# Mutations at the interface of a nanobody and a coiled-coil hairpin

The site on this CT398-like coiled-coil hairpin protein, from an Anaerolineae bacterium, posed a problem of mixed chemistry. Its largely helical surface set arginines and lysines beside aspartates and a few hydrophobic side chains, so a binder had to accommodate both charges while covering the nonpolar surface.

Target sequence: MTTQAALLWELQTLDLNLVKRRRRLKEIAALLGDHQQITQKRESLNAAETALRPVQTRSRDLDLEIKGLVQKAKTASDLLYSGKVRNPKELEDLQEEIAGLQKRQKQLEDSLIEVYLDIEERQTGIKSLQADLEALLQTEGTEHQKLHREAQKLQEELQDLEQTRQTAVQKIDPTALKKYDSMWVAKKGTPVSRLEGESCKLCGVEQTTIIVQKVHRGQELIFCHVCGRILS

Starting nanobody (VHH): QVQLQESGGGLVQAGGSLRLSCVASGRYGGLYEMVWFRQAPGKERKFVAAIEDESTNYAESVKGRFTISRDNAKNTVHLQMNSLKPEDTAVYYCHSEDGRLLIDYWGKGTQVTVSS

In silico complex, binder last:
Amino acid sequence: MTTQAALLWELQTLDLNLVKRRRRLKEIAALLGDHQQITQKRESLNAAETALRPVQTRSRDLDLEIKGLVQKAKTASDLLYSGKVRNPKELEDLQEEIAGLQKRQKQLEDSLIEVYLDIEERQTGIKSLQADLEALLQTEGTEHQKLHREAQKLQEELQDLEQTRQTAVQKIDPTALKKYDSMWVAKKGTPVSRLEGESCKLCGVEQTTIIVQKVHRGQELIFCHVCGRILS
Amino acid sequence: QVQLQESGGGLVQAGGSLRLSCVASGRYGGLYEMVWFRQAPGKERKFVAAIEDESTNYAESVKGRFTISRDNAKNTVHLQMNSLKPEDTAVYYCHSEDGRLLIDYWGKGTQVTVSS
Repeated sequence: MTTQAALLWELQTLDLNLVKRRRRLKEIAALLGDHQQITQKRESLNAAETALRPVQTRSRDLDLEIKGLVQKAKTASDLLYSGKVRNPKELEDLQEEIAGLQKRQKQLEDSLIEVYLDIEERQTGIKSLQADLEALLQTEGTEHQKLHREAQKLQEELQDLEQTRQTAVQKIDPTALKKYDSMWVAKKGTPVSRLEGESCKLCGVEQTTIIVQKVHRGQELIFCHVCGRILS
Repeated sequence: QVQLQESGGGLVQAGGSLRLSCVASGRYGGLYEMVWFRQAPGKERKFVAAIEDESTNYAESVKGRFTISRDNAKNTVHLQMNSLKPEDTAVYYCHSEDGRLLIDYWGKGTQVTVSS
């Protein structure tokens, strides 16, 4: 069983990776100065890419649900035509089940078509933004072009890491997450410390055997009594 | 969301004093660094003073005249401005950065006008 402290340790690692990329991105923005057209276009591209992700997720969810309905309808159809069901009422009920599954399938397929058209339109817009950004970049010196390309890569990595963070947070008790968040600044980005043997890794202080056992049991968050970090 | 609200601006004669305040409100793990900037008409926004924990930093043009301080219990930063000069006339902005998201937060600004 994964403990809340272990989940917070993984979240801290993820958050440090996010902060590192956010910091570099801000550093790049400062180096580039007042390039508002390029910055605005990049932000528009990032927003479009971010908005596309939930639509793609809906597409995959619909596709999976449709596949499930297709399989259920096939199973029911095989049973109907197998000759194993002879009761006239049971045959009628089976036919009604198949019709209901096919009706639901058609509704979902119609929805999926609309989602695919939305995705295609959004992807076309993204391609247009990418072309605009590339054209703007061609007006820049080589050093600035490298910085803009690095910024674009960092934004893509941030989008992936943010999605991973959203999933990771769902597994964490809201109270534990609130405590972690409240400690971020005071603990300089390391609210969680590993317990190495019997010692808090970050401050070096040895913990009692009882505290070590409580950390391993994982029933509650346990704090280093010296530095106050969550032990994991 | 963090919201920053400046106050304390106004009109003052050269040699006078004003005390600006910036109150931060909203939910998150606290403000890492609080910074004052100012923008004179037709000029770029310029750094004035910053405070991070107990460490302070000042632009050369305001050293010895301005003092930045922080009240963590109230999430408030103050800028005490003494010996004001007409050159200090500007809109003063409070700025902070979220400690994890690194999102920039700006106040709406408060006007300081120093008459000769």

All structures and outcomes here reflect a computational prediction of the interface, and none was measured in a laboratory. Residues were numbered sequentially along each chain, without an antibody numbering scheme.

In the starting design, the binder's CDR3 lay against target D15, R22, R23, K26 and W184, while CDR1 reached target V185 and CDR2 reached target K188. Each variant was made from, and compared with, the best design so far, termed the incumbent.

## CDR1 and CDR3 along the target helices

The first variant carried G30P, at a CDR1 glycine that only grazed target V185. The mutation appeared to hurt predicted binding, and the starting design was retained. No reliable pose emerged. Proline restricts the backbone and may have suited the loop poorly in this sequence context.

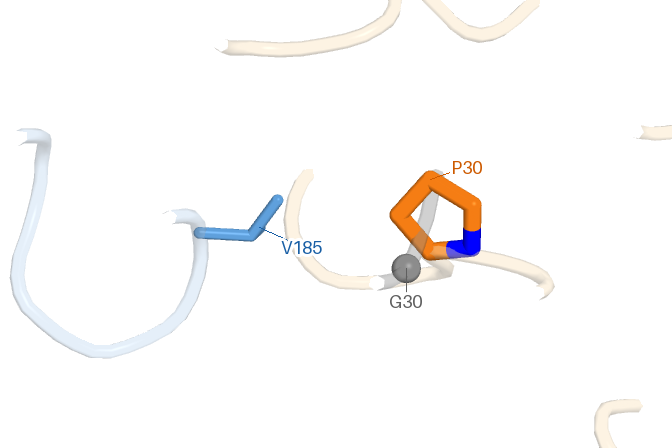
G30P near target V185, with the old side chain in gray, the new one in orange and target residues in blue. These views use one predicted model apiece and draw its polar contacts as dashes; the discussion ignores those that don't recur across predictions.

L102V shortened a CDR3 leucine that lay against target R22, R23 and K26 and made a backbone hydrogen bond to K26. The model estimated that it boosted binding, and it became the incumbent. Valine kept all three packing partners, although that hydrogen bond and another, from the backbone of binder G99 to target W184, were lost. A compact hydrophobic group may have fitted the aliphatic stems of these basic residues better.

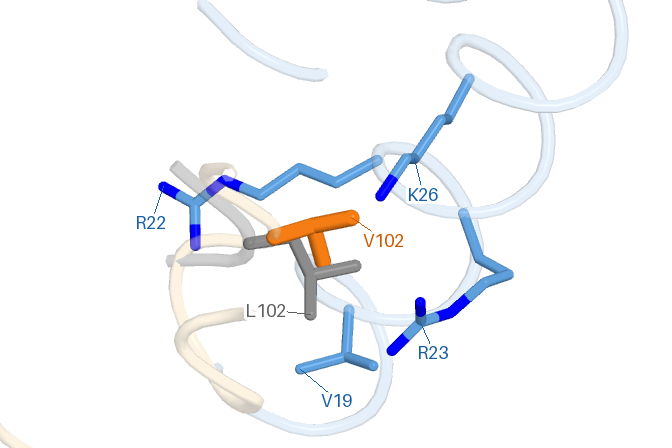
L102V with target V19, R22, R23 and K26.

The next variant combined Y32F and G99K. In CDR1, Y32 had rested on target K188, and in CDR3, G99 had brushed target V19, R23 and W184. With both mutations, affinity was expected to fall sharply, and the model could not place the binder with confidence. Either the lost hydroxyl or the added positive charge on a basic surface could have been responsible.

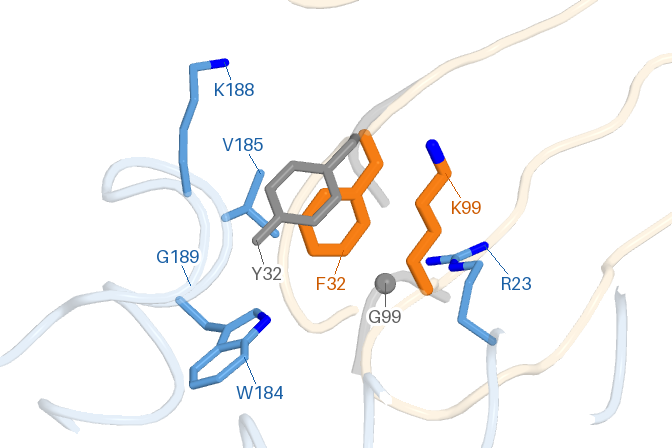
Y32F and G99K with target R23, W184, V185, K188 and G189.

G99F placed an aromatic ring at the same lightly engaged glycine. It seemed to help binding in the prediction and was carried forward. F99 packed against target W184, K188 and G189, and binder R100 regained its salt bridge with target D15. The ring probably covered surface that glycine had left open.

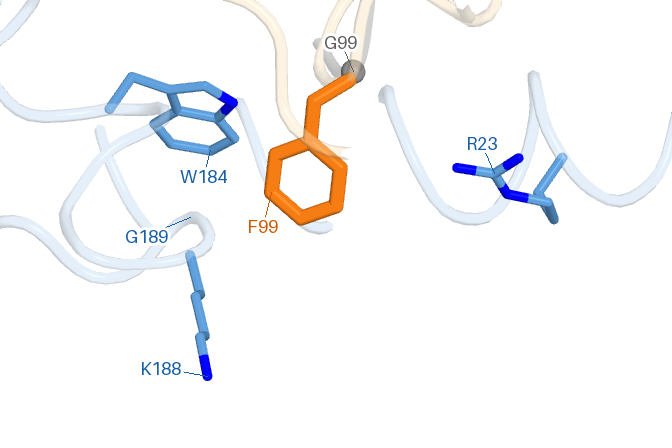
G99F with target R23, W184, K188 and G189.

V102S put a small polar residue in place of the valine lying on target R22, R23 and K26. The model estimated that it greatly diminished binding, and the valine was kept. The pose became uncertain, consistent with a need for nonpolar contact with those side-chain stems.

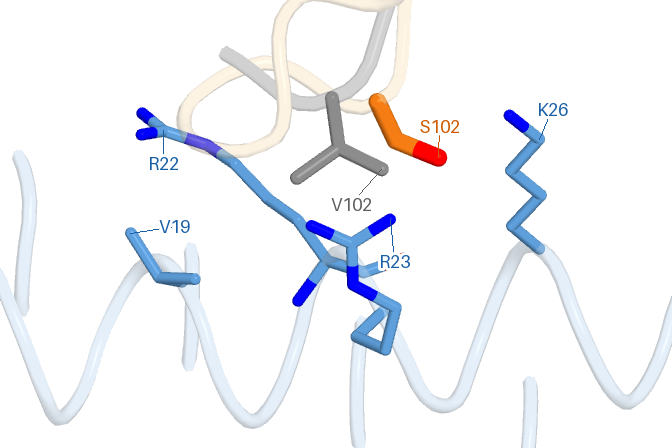
V102S with target V19, R22, R23 and K26.

Y28I and F99P were introduced together. Y28, in CDR1, had no persistent target contact, whereas F99 lay on target W184, K188 and G189. Affinity was predicted to rise, and both mutations entered the incumbent. I28 also stayed clear of the target, and P99 only skimmed target V19 and R23, so contacts did not explain the gain. Proline may have favored a suitable CDR3 conformation, but neither mutation was tested alone.

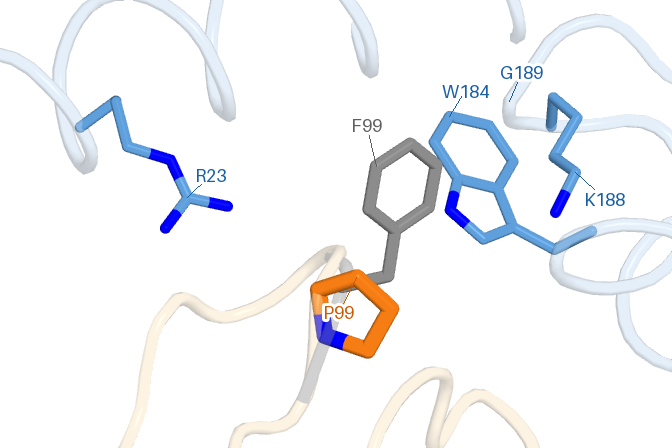
F99P with target R23, W184, K188 and G189.

## The margins near target R22 and V185

G29S and L101K altered two peripheral residues: G29, in CDR1, had grazed target V185, and L101, in CDR3, had grazed target R22. The pair appeared to hurt computed binding severely and was discarded. No dependable pose was found, and this variant could not separate the two effects.

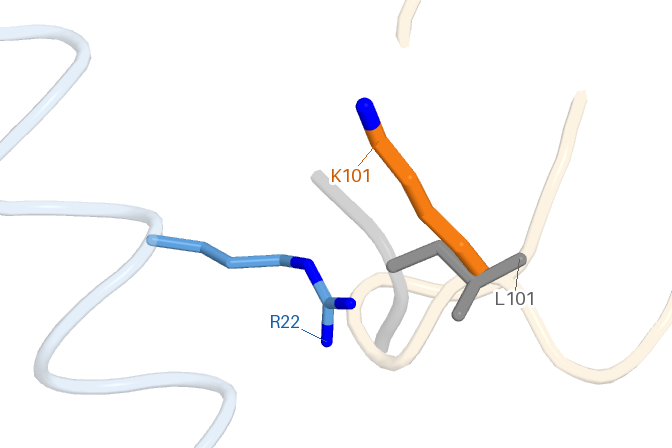
L101K with target R22.

L101K was then tested alone, replacing the same leucine beside target R22. The model estimated a large loss of binding, again without a settled pose. The lysine was therefore sufficient for such a loss, possibly through repulsion from R22 or removal of a hydrophobic group supporting the loop.

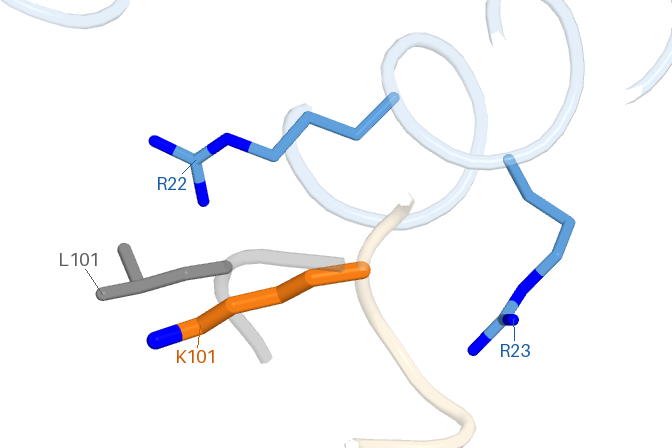
L101K with target R22 and R23.

Another variant paired L31R, at a CDR1 leucine in slight contact with target V185, with L101V, again at the edge of target R22. Affinity was expected to fall steeply, and the incumbent stood. The binder's position was unresolved. Arginine near target K188 may have been unfavorable, or position 101 may have needed leucine's size and shape.

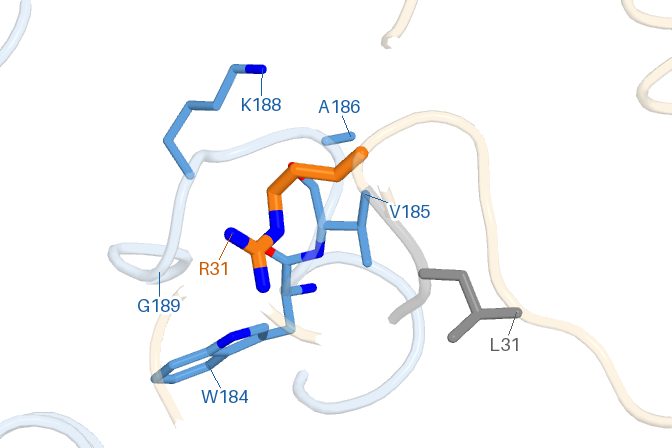
L31R with target W184, V185, A186, K188 and G189.

G29K added a long, charged side chain where glycine had brushed target V185. It seemed not to matter for predicted binding and was not adopted. K29 made no lasting target contact, which suggested that added positive charge was tolerable when it stayed away from the interface.

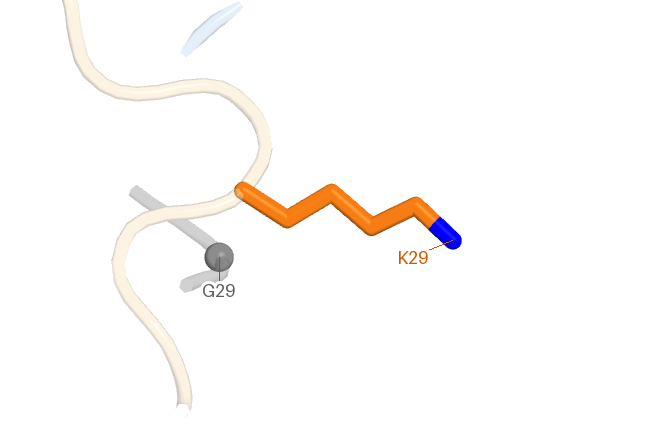
G29K, with no target residue close enough to be drawn.

## The pocket at target D15 and the flanking loops

E52D was combined with R100M. E52, in CDR2, had made marginal contact with target K188. R100, in CDR3, had formed salt bridges with target D15 and D181, stacked against target W184 and hydrogen-bonded through its backbone to target R22, despite the like charge of target R165 nearby. The model estimated that the pair greatly diminished binding, and it was dropped. No credible pose remained, and the lost salt bridges were the more obvious suspect.

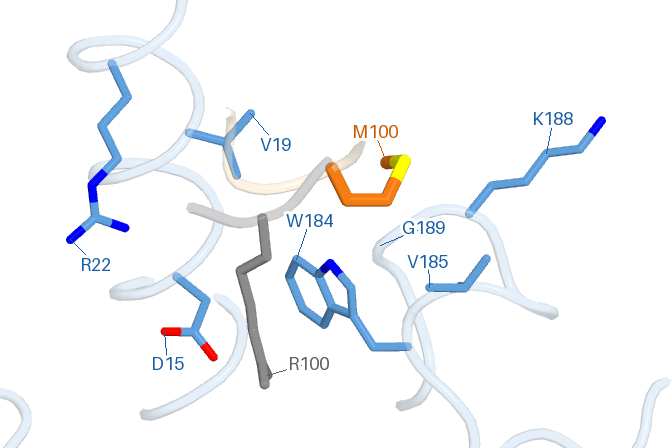
R100M with target D15, V19, R22, W184, V185, K188 and G189.

Y32M and V102Y changed two packing residues. Y32 had lain on target V185 and K188 and hydrogen-bonded to the backbone of target W184 and G189, while V102 covered target R22, R23 and K26. With both, affinity was predicted to fall substantially, and no pose was well supported. Methionine could not reproduce the hydroxyl's bonds, and tyrosine may have crowded position 102, but their contributions were not separated.

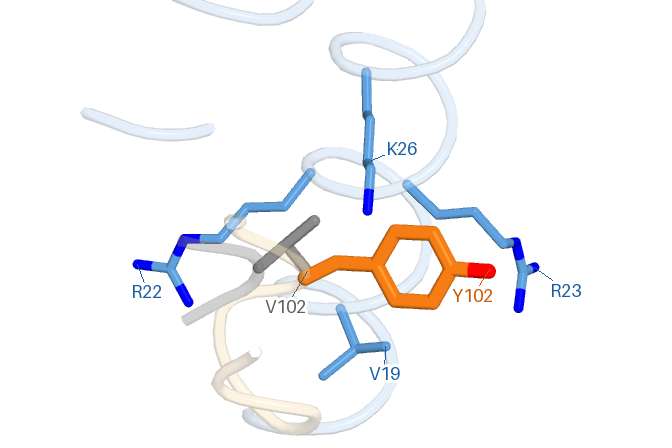
V102Y with target V19, R22, R23 and K26.

R100M alone replaced the arginine that bridged target D15 and D181 and lay on target W184. It seemed to hurt modelled binding severely, leaving the pose undefined, and R100 was kept. Methionine preserved a long side chain without the guanidinium group, so ion pairing, and perhaps a cation–π interaction with W184, appeared to anchor CDR3.

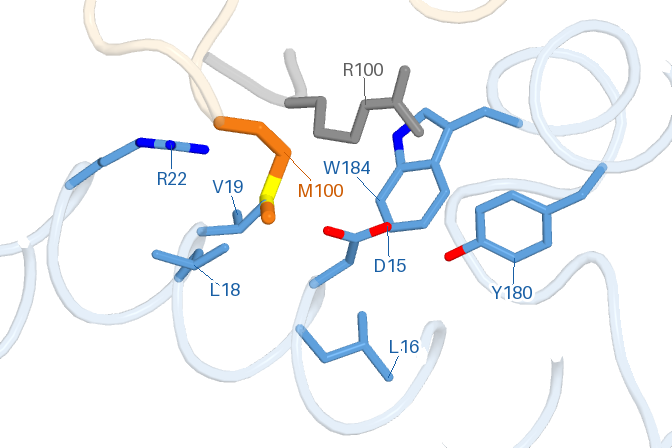
R100M with target D15, L16, L18, V19, R22, Y180 and W184.

## The patch at target V185 and the basic ridge

G30P returned together with L31G, at two CDR1 residues that had each grazed target V185. The model estimated that the pair boosted binding, and it became the incumbent. P30 had no consistent target contact, G31 lightly touched target V185 and K188, and binder P99 now packed against V185. An adjacent glycine may have given the loop freedom to accommodate the proline that was unfavorable earlier. However, L31G was never tested alone, and other positions had changed in the meantime.

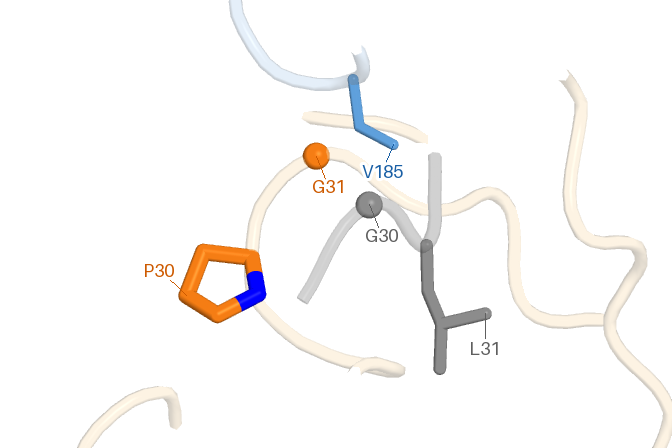
G30P and L31G with target V185.

E97R reversed the charge of a CDR3 glutamate that formed salt bridges with target R23 and K26. Affinity was expected to drop sharply, and the glutamate was retained. The model found no convincing pose, most likely because two attractive interactions had become repulsive.

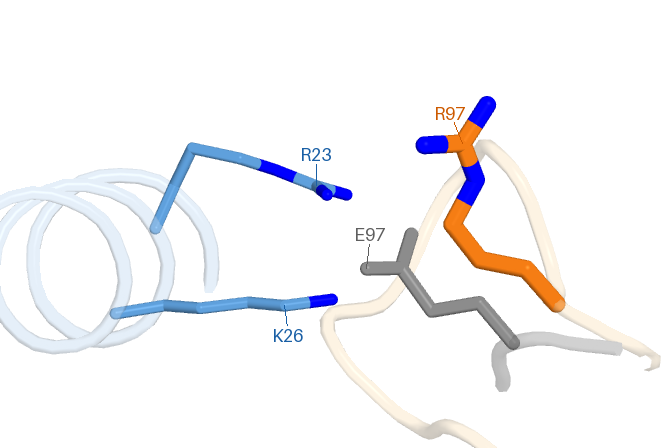
E97R with target R23 and K26.

Y32S and V102I replaced the tyrosine resting on target V185 and the valine resting on target R22, R23 and K26. Together they appeared to hurt predicted binding severely and were rejected, with no reliable pose. Loss of the aromatic ring was the more drastic chemical change, although an effect of isoleucine could not be excluded.

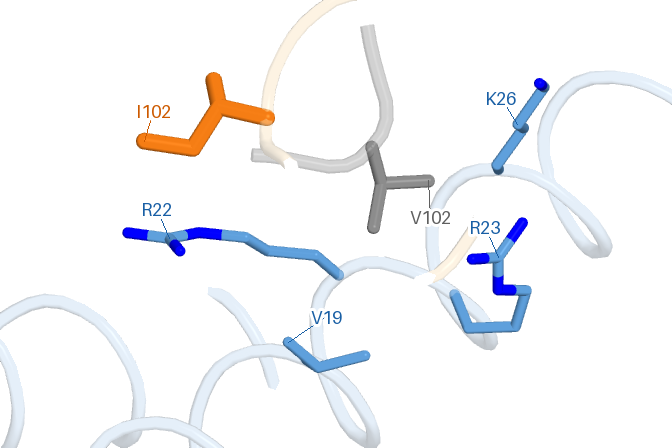
V102I with target V19, R22, R23 and K26.

## The complete interface

The best design carried Y28I, G30P, L31G, F99P (originally G99) and L102V. It was predicted to bind far better than the starting nanobody, with moderate confidence in the interface.

Final sequence: QVQLQESGGGLVQAGGSLRLSCVASGRIGPGYEMVWFRQAPGKERKFVAAIEDESTNYAESVKGRFTISRDNAKNTVHLQMNSLKPEDTAVYYCHSEDPRLVIDYWGKGTQVTVSS

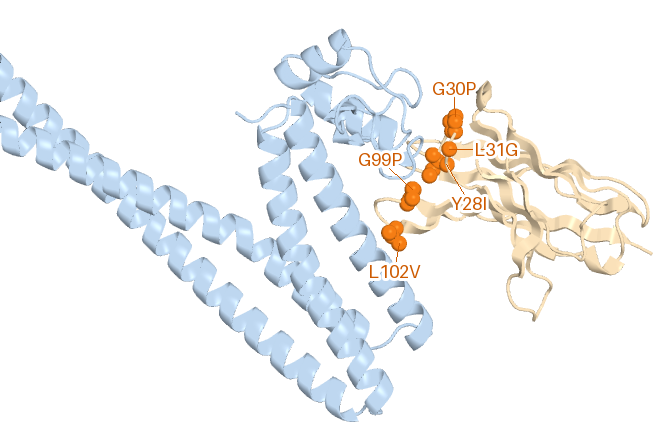
The final complex, with the target in pale blue, the binder in pale orange and side chains that differ from the start as orange spheres.

The predictions favored a binder that matched each charged patch. Arginine at position 100 paired with target D15 and D181 while lying on W184. Acidic E97 met target R23 and K26, and D104 also met K26. Binder E52 and D53 paired with target K188, although these two and D104 were never tested individually.

Among the packing positions, the predictions favored a compact hydrophobic valine at 102, against target R22, R23 and K26, and leucine at 101. Proline at 99 and tyrosine at 32 covered target V185. Every variant lacking Y32 fared much worse, but each also carried a second mutation, and proline at 30 was favored only in a design with glycine at 31. The clearest changes to avoid were removing the charge at 100, placing positive charge at 97 or 101, and putting a small polar residue at 102.